The target is ribosomal protein S18-alanine N-acetyltransferase from Eubacteriales.

Target sequence: MKIVYYNCEIAEQAVDENQNSCVLAAGTSNAYAQRVAQMEQDSFDDAWTEAMVADSLAQSYNHLWLAEDDAGIPCGYLLANVLGDETELLRIAVNPECRKDGIGQLLMDAYLAFARIDAVRGLLEVRHGNGAAKHLYEKNGYHLLACRKNYYKHPDEDADIYEIAFTENGE

Starting binder: MSLREQIEAIFAEAGRLNEEGDAEGMKALKERMEPLLDELKEEDPELLEEMKKPIKKVMAIMASMAGEPFDPERF

Backbone model:
Amino acid sequence: MKIVYYNCEIAEQAVDENQNSCVLAAGTSNAYAQRVAQMEQDSFDDAWTEAMVADSLAQSYNHLWLAEDDAGIPCGYLLANVLGDETELLRIAVNPECRKDGIGQLLMDAYLAFARIDAVRGLLEVRHGNGAAKHLYEKNGYHLLACRKNYYKHPDEDADIYEIAFTENGE
Amino acid sequence: MSLREQIEAIFAEAGRLNEEGDAEGMKALKERMEPLLDELKEEDPELLEEMKKPIKKVMAIMASMAGEPFDPERF
Repeated sequence: MKIVYYNCEIAEQAVDENQNSCVLAAGTSNAYAQRVAQMEQDSFDDAWTEAMVADSLAQSYNHLWLAEDDAGIPCGYLLANVLGDETELLRIAVNPECRKDGIGQLLMDAYLAFARIDAVRGLLEVRHGNGAAKHLYEKNGYHLLACRKNYYKHPDEDADIYEIAFTENGE
Repeated sequence: MSLREQIEAIFAEAGRLNEEGDAEGMKALKERMEPLLDELKEEDPELLEEMKKPIKKVMAIMASMAGEPFDPERF
């Protein structure tokens, strides 16, 4: 299992001063978008389209971690933003065929190690009834911050808002 | 090559290895980077401070690809 990273701004910094080019994804933001969109359709009723994912990946504040098996088959992903000193986990999905391999934790490890370099706090929103996701977040140092009634639709459901604070000693 | 040029060359190669999904190549590149970071700390601490955040971000990406722990206290 390996974690592939994508962000167009990092690619520009690593290669040259061409501000309109992402070397890690020269024309390949669409290739990552296709893989993410397929996992979206397998994981969510309100899945993002390939075009929506591609638009998201074109934004310099959005960061993607993609978990792949040894054959390069996508097993999960995490999408987050980093804006100034804050980060927000936007989406995490693990392919049902891969759920027993701790991929959610691998994605969280990669994300939090990266995000805490700039961010001092992180936020996320999760369906109130999603006990498995809430357990993963709590295990990683998130704590419940607030609840928003009827935030989610189809079906209606409360959202729990979780927060993590990053410290000098790491998480 | 200057220390800056050597660091930038490692960044460029890390980008290629990440895109290719080359975990073994990334592990080898990470090993090559370590003595360069030691040299940077000793020879040009002002450059180290300037490049500290980009270096940490690339190291986090390298560690994730290589399946290795990330050391936030490296510098």

All structures and effects described here were computed, with each design judged at its predicted interface, and none was measured.

The first round applied K57E+A60G to the starting binder, and the pair was predicted to be strongly deleterious. Both positions lie in the binder's third helix. K57 had rested against the target's F114 and I117 while forming a salt bridge with its D118, and A60 had only grazed the target's A113, F114 and I117. The variant could not be placed on the target with confidence, so there were no new contacts to compare. Glutamate at 57 would face an acidic residue, and glycine at 60 would remove a methyl group and make the helix more flexible. Either could have contributed, and the starting design remained the parent.

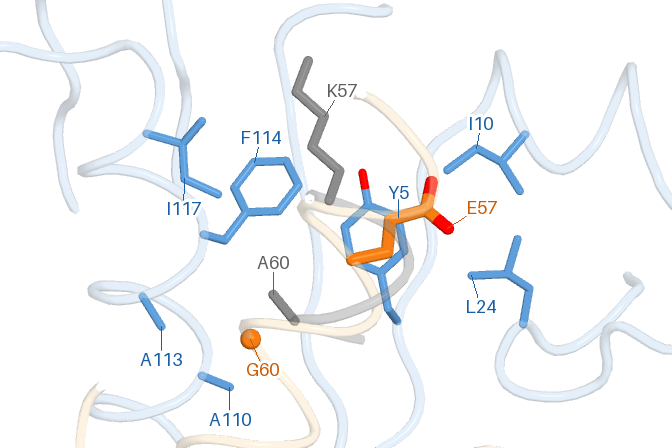
K57E+A60G is shown with the target's A113, F114 and I117 among the nearby residues, with old side chains in gray, new ones in orange and target residues in blue. The close-ups each come from a single predicted structure, whose polar contacts are dashed; the discussion ignores those that don't recur across predictions.

Round 2 introduced G15K+E42K, with a neutral predicted effect. G15, in the binder's first helix, had made only marginal contact with the target's L24. The new lysine lay against the target's I10, A11 and E12 and hydrogen bonded to the backbone of that A11, while the binder shifted its pose. Position 42, in the second helix, had no persistent contact with either side chain. The added contacts brought no net gain, perhaps because the shift or the cost of ordering a flexible lysine offset them, and neither mutation was kept.

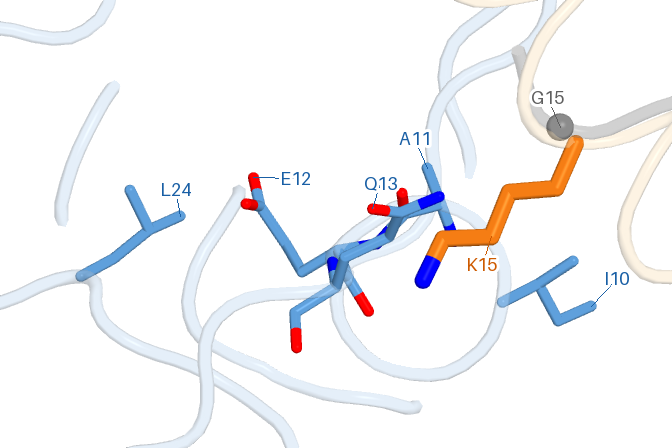
G15K is shown beside the target's I10, A11, E12, Q13 and L24.

E19A, in round 3, was predicted to be neutral. The first-helix glutamate had brushed the target's T28 and Y32, and the alanine brushed its A26 and Y32 in a shifted pose. Trading one set of faint contacts for another suggested that this parent depended little on the carboxylate at 19. The parent stayed as it was.

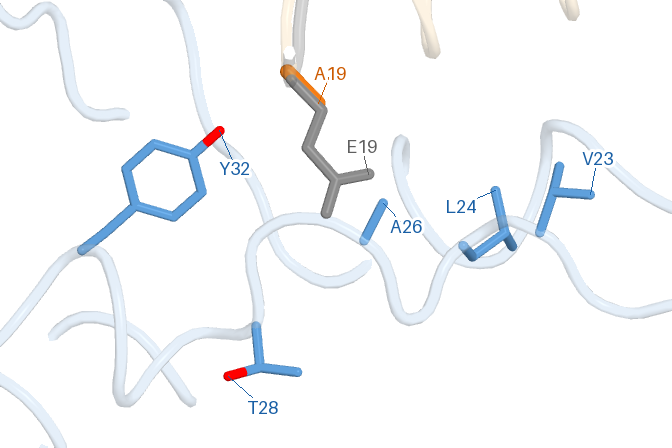
E19A is shown near the target's A26, T28 and Y32.

Round 4 tested K53A, which the prediction marked as deleterious. This third-helix lysine had done two jobs, lying against the target's I117 and pairing its charge with the target's D118. Alanine was left with only a slight touch on each. Lysine suits a place where a hydrophobic residue adjoins an acidic one, since its methylene groups can cover the first while its amino group reaches the second. Losing both roles probably explained the result, and K53 was retained.

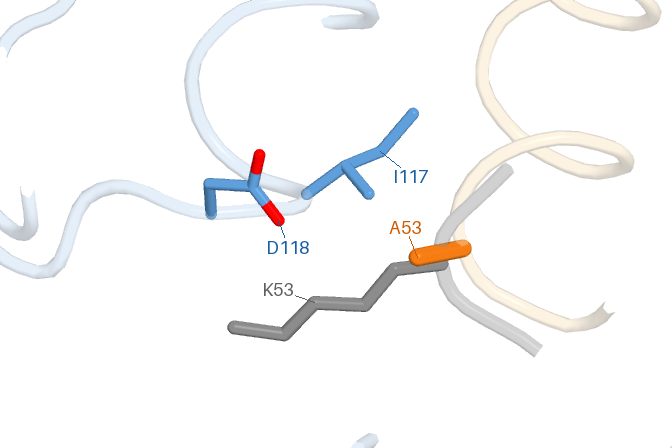
K53A is shown with the target's I117 and D118.

In round 5, K56M was predicted to be beneficial. K56, one helical turn from K53, had packed against the target's I117 without forming a salt bridge. Methionine kept that contact, and further along the helix the binder's S64 gained one with the target's A110. A flexible, uncharged side chain plausibly suited the isoleucine better than a lysine whose charge had no partner on the target. The K56M variant became the parent.

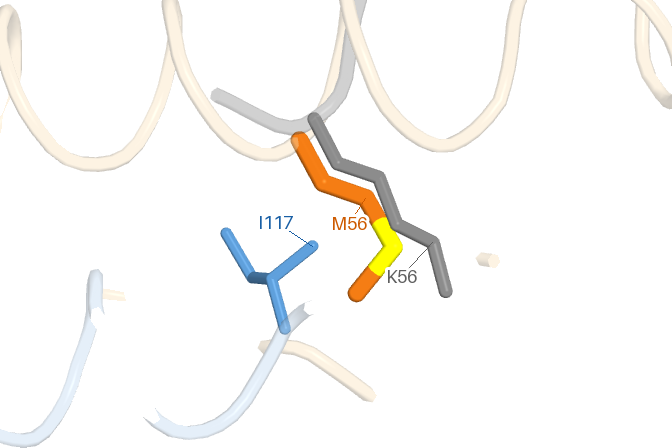
K56M is shown next to the target's I117.

A neutral prediction followed for P54E in round 6. Although position 54 adjoins K53 in the binder's third helix, neither the proline nor the glutamate held a lasting contact with the target. Replacing a proline can make a helix more regular, but no advantage appeared at the interface, and the mutation was not carried forward.

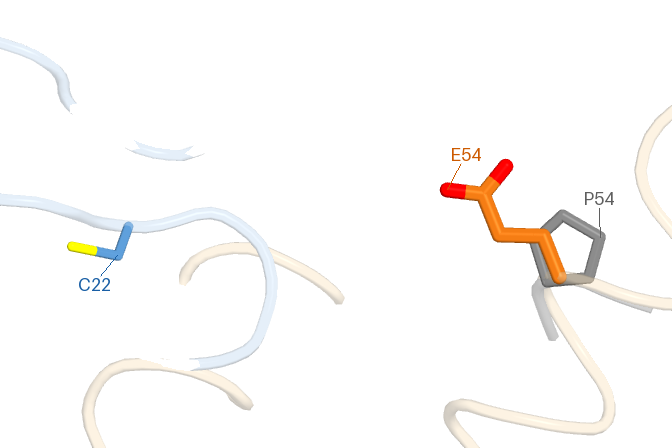
P54E is shown with the target's C22.

Round 7 made M65I, and its predicted effect was deleterious. M65, toward the end of the binder's third helix, had packed against V4 in the target's N-terminal strand, whereas isoleucine only skimmed the target's I3. The pose moved and other interactions disappeared: the backbone hydrogen bond from the binder's G21 to the target's K2, and the packing of the binder's K53 and I61 against the target's I117 and L24, respectively. Isoleucine is hydrophobic like methionine but branches right beside the backbone, a shape that may have fitted poorly against the strand. The parent kept M65.

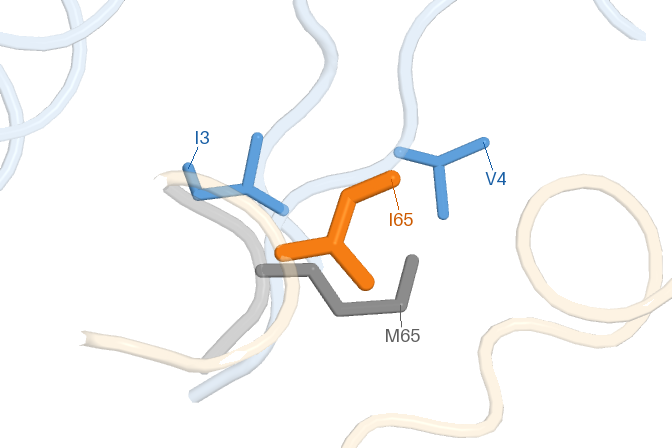
M65I is shown alongside the target's I3 and V4.

The combination in round 8, R4L+E50D, was predicted to be deleterious. Neither position 4 in the binder's first helix nor position 50 in its third made a stable contact with the target, before or after, so the contacts did not explain the outcome. An indirect effect was possible, since aspartate favors helices less than glutamate does and leucine removes a charge, but the two mutations were not tested separately. Both were dropped.

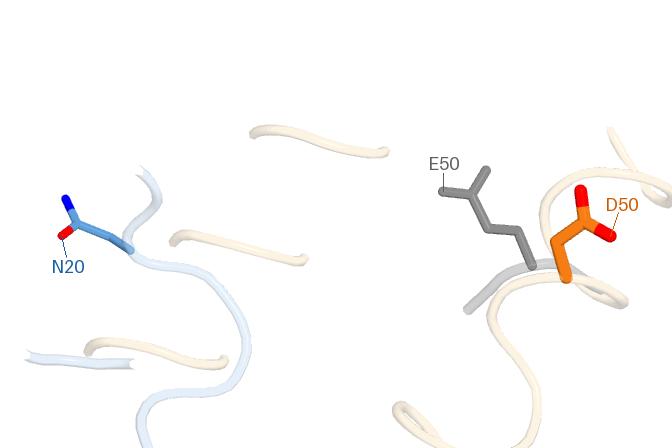
E50D is shown with the target's N20.

For K53E, in round 9, the predicted effect was strongly deleterious. The lysine's packing on the target's I117 and its salt bridge with the target's D118 gave way to a carboxylate sitting close to that same aspartate. This was a larger setback than alanine had caused in the earlier parent, consistent with repulsion adding to the loss of an attraction. Because the mutation came alone, it gave direct evidence that the predictions disfavored negative charge here. The parent was unchanged.

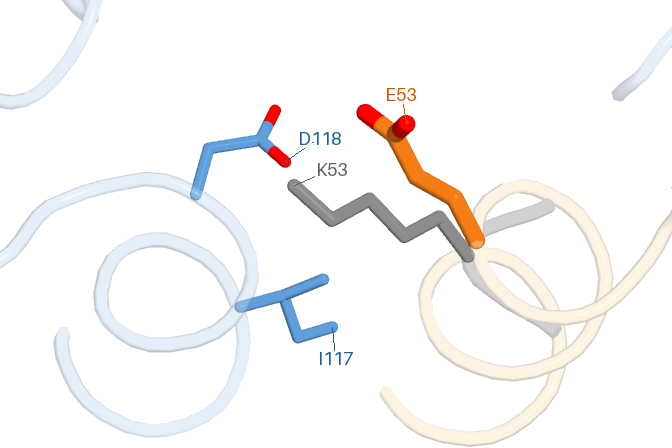
K53E is shown beside the target's I117 and D118.

Round 10 brought V58I, predicted to be deleterious. The third-helix valine had sat against L24, in a loop of the target, and the larger isoleucine made only a glancing contact there. The binder's P54 gained packing on the target's Q13, but its S64 lost the contact with the target's A110. The extra carbon may have disturbed the way the helix was seated, which would explain why a bigger hydrophobic residue ended up making less contact with the leucine. V58 stayed.

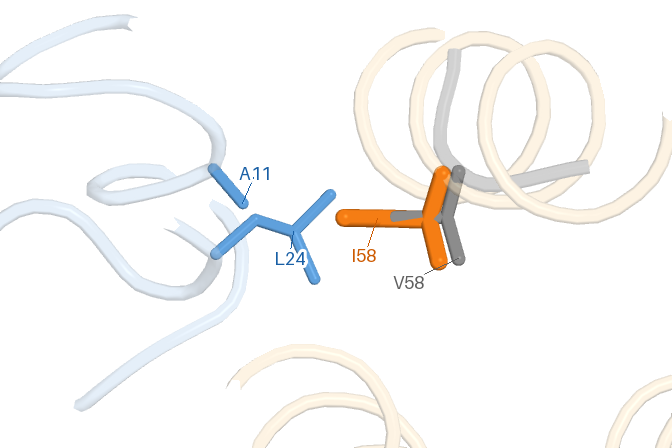
V58I is shown with the target's A11 and L24.

Round 11 applied K53A to the parent that now carried M56, and the mutation was predicted to be deleterious. As in round 4, alanine scarcely reached the target's I117 and D118, where lysine had supplied packing and a salt bridge. The nearby methionine evidently did not make K53 dispensable, although both binder residues touched the same isoleucine. The lysine was kept.

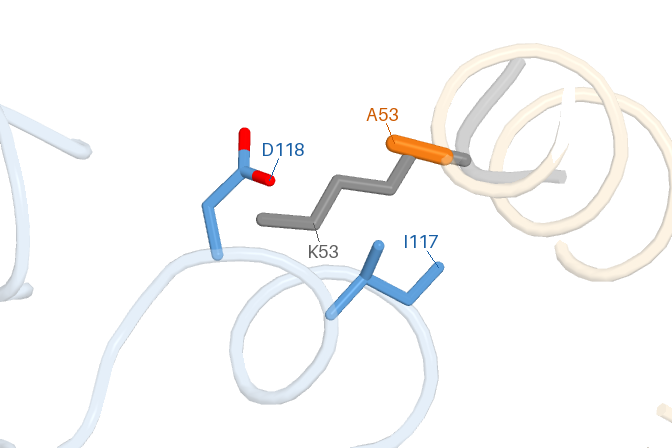
K53A is shown near the target's I117 and D118.

With E19K+A60R in round 12, the prediction was strongly deleterious. In this parent the binder's E19 lay against the target's loop residue G27, and its A60 lightly touched the target's A113, F114 and I117. No reliable pose emerged for the variant. Arginine at 60 would push a long, charged side chain toward a hydrophobic patch, which made it a plausible cause. However, the charge reversal at 19 could also have mattered, as the neutral result for E19A did not establish tolerance of lysine. Neither mutation was adopted.

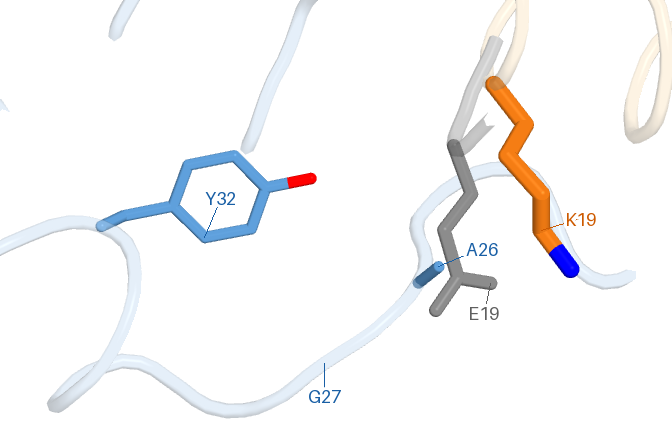
E19K is shown with the target's A26, G27 and Y32.

Round 13 paired S64G+F70D and was predicted to be strongly deleterious. The binder's S64 had nestled against the target's I3 and A110, while F70, in the loop after the third helix, had covered the target's A113. The variant's placement was too uncertain for its contacts to be read. Glycine would remove a side chain and could weaken the helix, and aspartate would replace an aromatic ring with a charge beside a nonpolar surface. Their shares of the loss could not be separated, and the parent carried on.

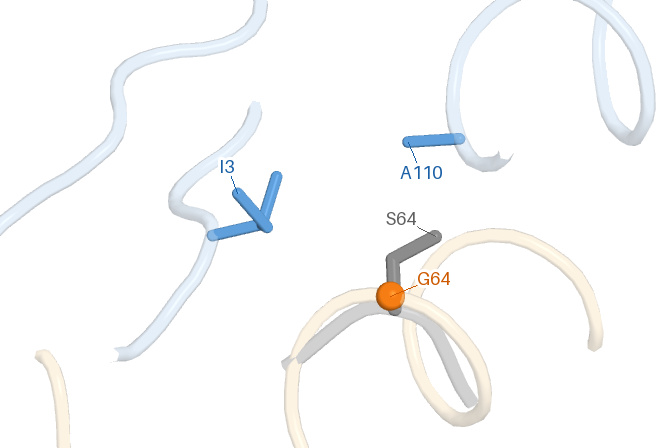
S64G is shown with the target's I3 and A110, with the variant overlaid on the parent's pose.

A14G, the mutation in round 14, was predicted to be strongly deleterious. Both alanine and glycine at this first-helix position made only slight contact with the target's L24, but the binder's M65 lost its packing on the target's V4. The local contacts did little to explain so large an effect. One possibility was that glycine destabilized the helix or loosened its packing within the binder, with consequences elsewhere on the interface. A14 was retained.

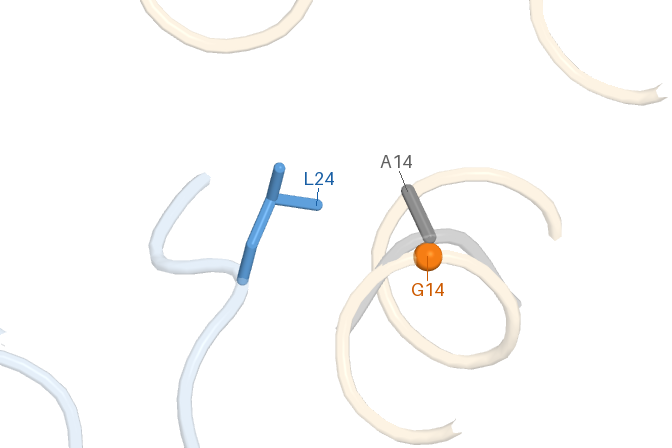
A14G is shown next to the target's L24.

Round 15 tried A60V, and the predicted effect was beneficial. Where alanine had merely grazed the target's A113, F114 and I117, valine packed properly against A113 and F114. The gain came even though the binder's S64 lost contact with the target's A110 and its F70 lost contact with the target's A113. A modestly larger nonpolar side chain seemed to fill space that alanine had left open. That reading also fitted the variants containing glycine or arginine at 60, although each had carried a second mutation. The design with M56 and V60 became the parent.

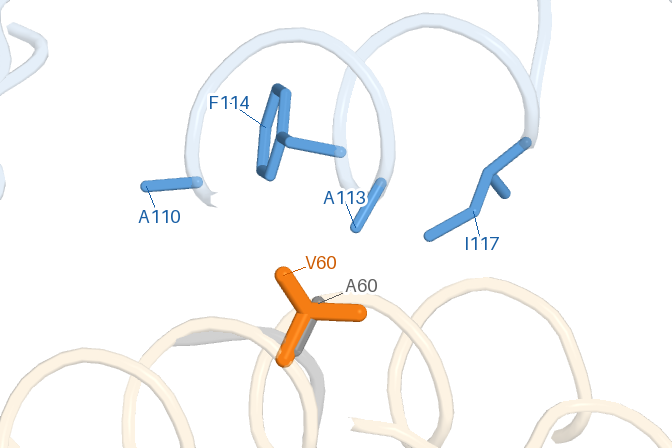
A60V is shown with the target's A110, A113, F114 and I117.

In round 16, P35V+M65L was predicted to be beneficial. Position 35, in the binder's second helix, had no regular contact with the target as either proline or valine. At 65, methionine's packing on the target's V4 was replaced by leucine's packing on the target's K2, along with a backbone-to-backbone hydrogen bond to its I3. The pose shifted, and the binder's F11 and E19 lost their packing on the target's C22 and G27, respectively. Leucine branches further from the backbone than isoleucine, which may have let the main chain approach the strand in a way M65I had not. Removing the proline could also have helped by altering the binder's shape, so neither mutation could take sole credit. Both passed into the new parent.

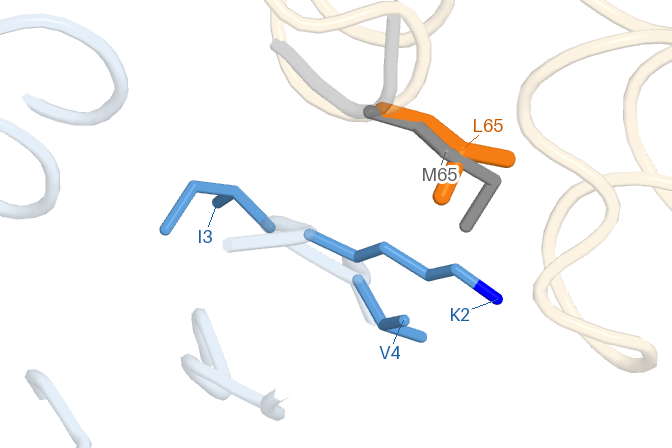
M65L is shown beside the target's K2, I3 and V4.

Round 17 tested P54T, which came out neutral in the prediction. The proline had no persistent contact with the target, and threonine just brushed the target's V23 as the pose shifted. Together with P54E, this suggested that position 54 was tolerant and contributed little directly. The parent was retained.

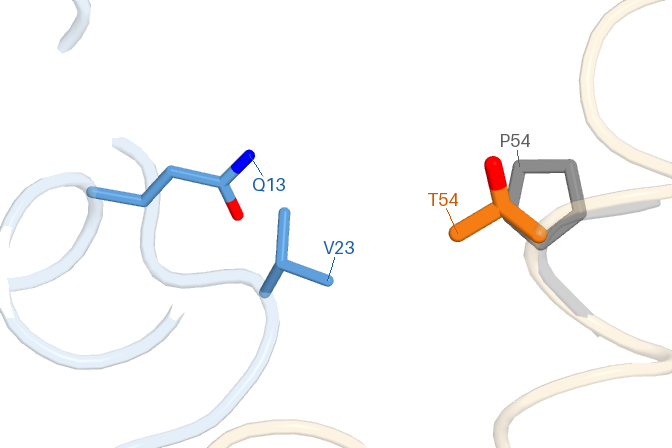
P54T is shown with the target's Q13 and V23.

The best design overall was the one from round 16, carrying P35V+K56M+A60V+M65L. It was predicted to be far better than the starting binder, with a confidently modelled interface.

Final binder: MSLREQIEAIFAEAGRLNEEGDAEGMKALKERMEVLLDELKEEDPELLEEMKKPIMKVMVIMASLAGEPFDPERF

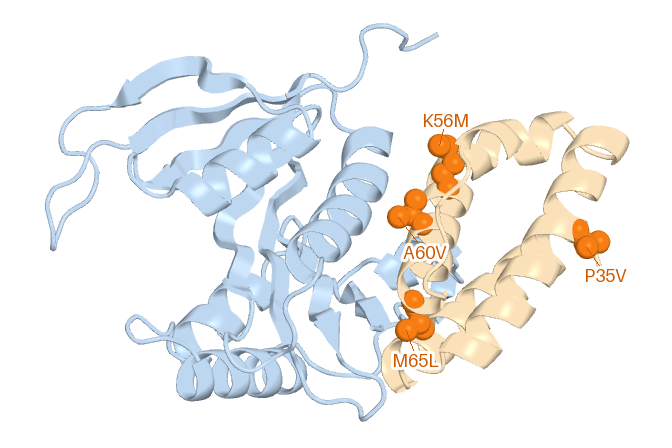
The whole final complex is shown with the target in pale blue, the binder in pale orange and the side chains that differ from the start as orange spheres.

The predictions favored a binder whose third helix covered the target's A113, F114 and I117 with nonpolar side chains and met its D118 with positive charge. On the binder, that meant methionine at 56, valine at 60, I61 against the target's Y5 and F114, and lysines at 53 and 57 for both packing and salt bridges. The evidence for K53 was direct, whereas K57 was changed only as part of a pair.

At the target's N-terminal strand, the favored design combined backbone hydrogen bonds with close packing. The binder's N18, G21 and L65 bonded to the target's Y5, K2 and I3, respectively, while its A23 and L65 packed on the target's K2 and its small S64 on the target's I3. The binder's E19 lay against the target's A26 and bonded to the backbone of its G27, though alanine had been tolerated at 19 earlier. Near the target's L24, the predictions preferred alanine at binder position 14 and valine at 58.

They disfavored shortening K53 or placing an acid near the target's D118, isoleucine at binder positions 58 or 65, and glycine at 14. Glycine at 60 or 64, arginine at 60, lysine at 19 and aspartate at 70 also warranted caution, though each appeared only in a double mutant. Mutations away from the interface were not always harmless, and extra contacts alone did not ensure a better prediction.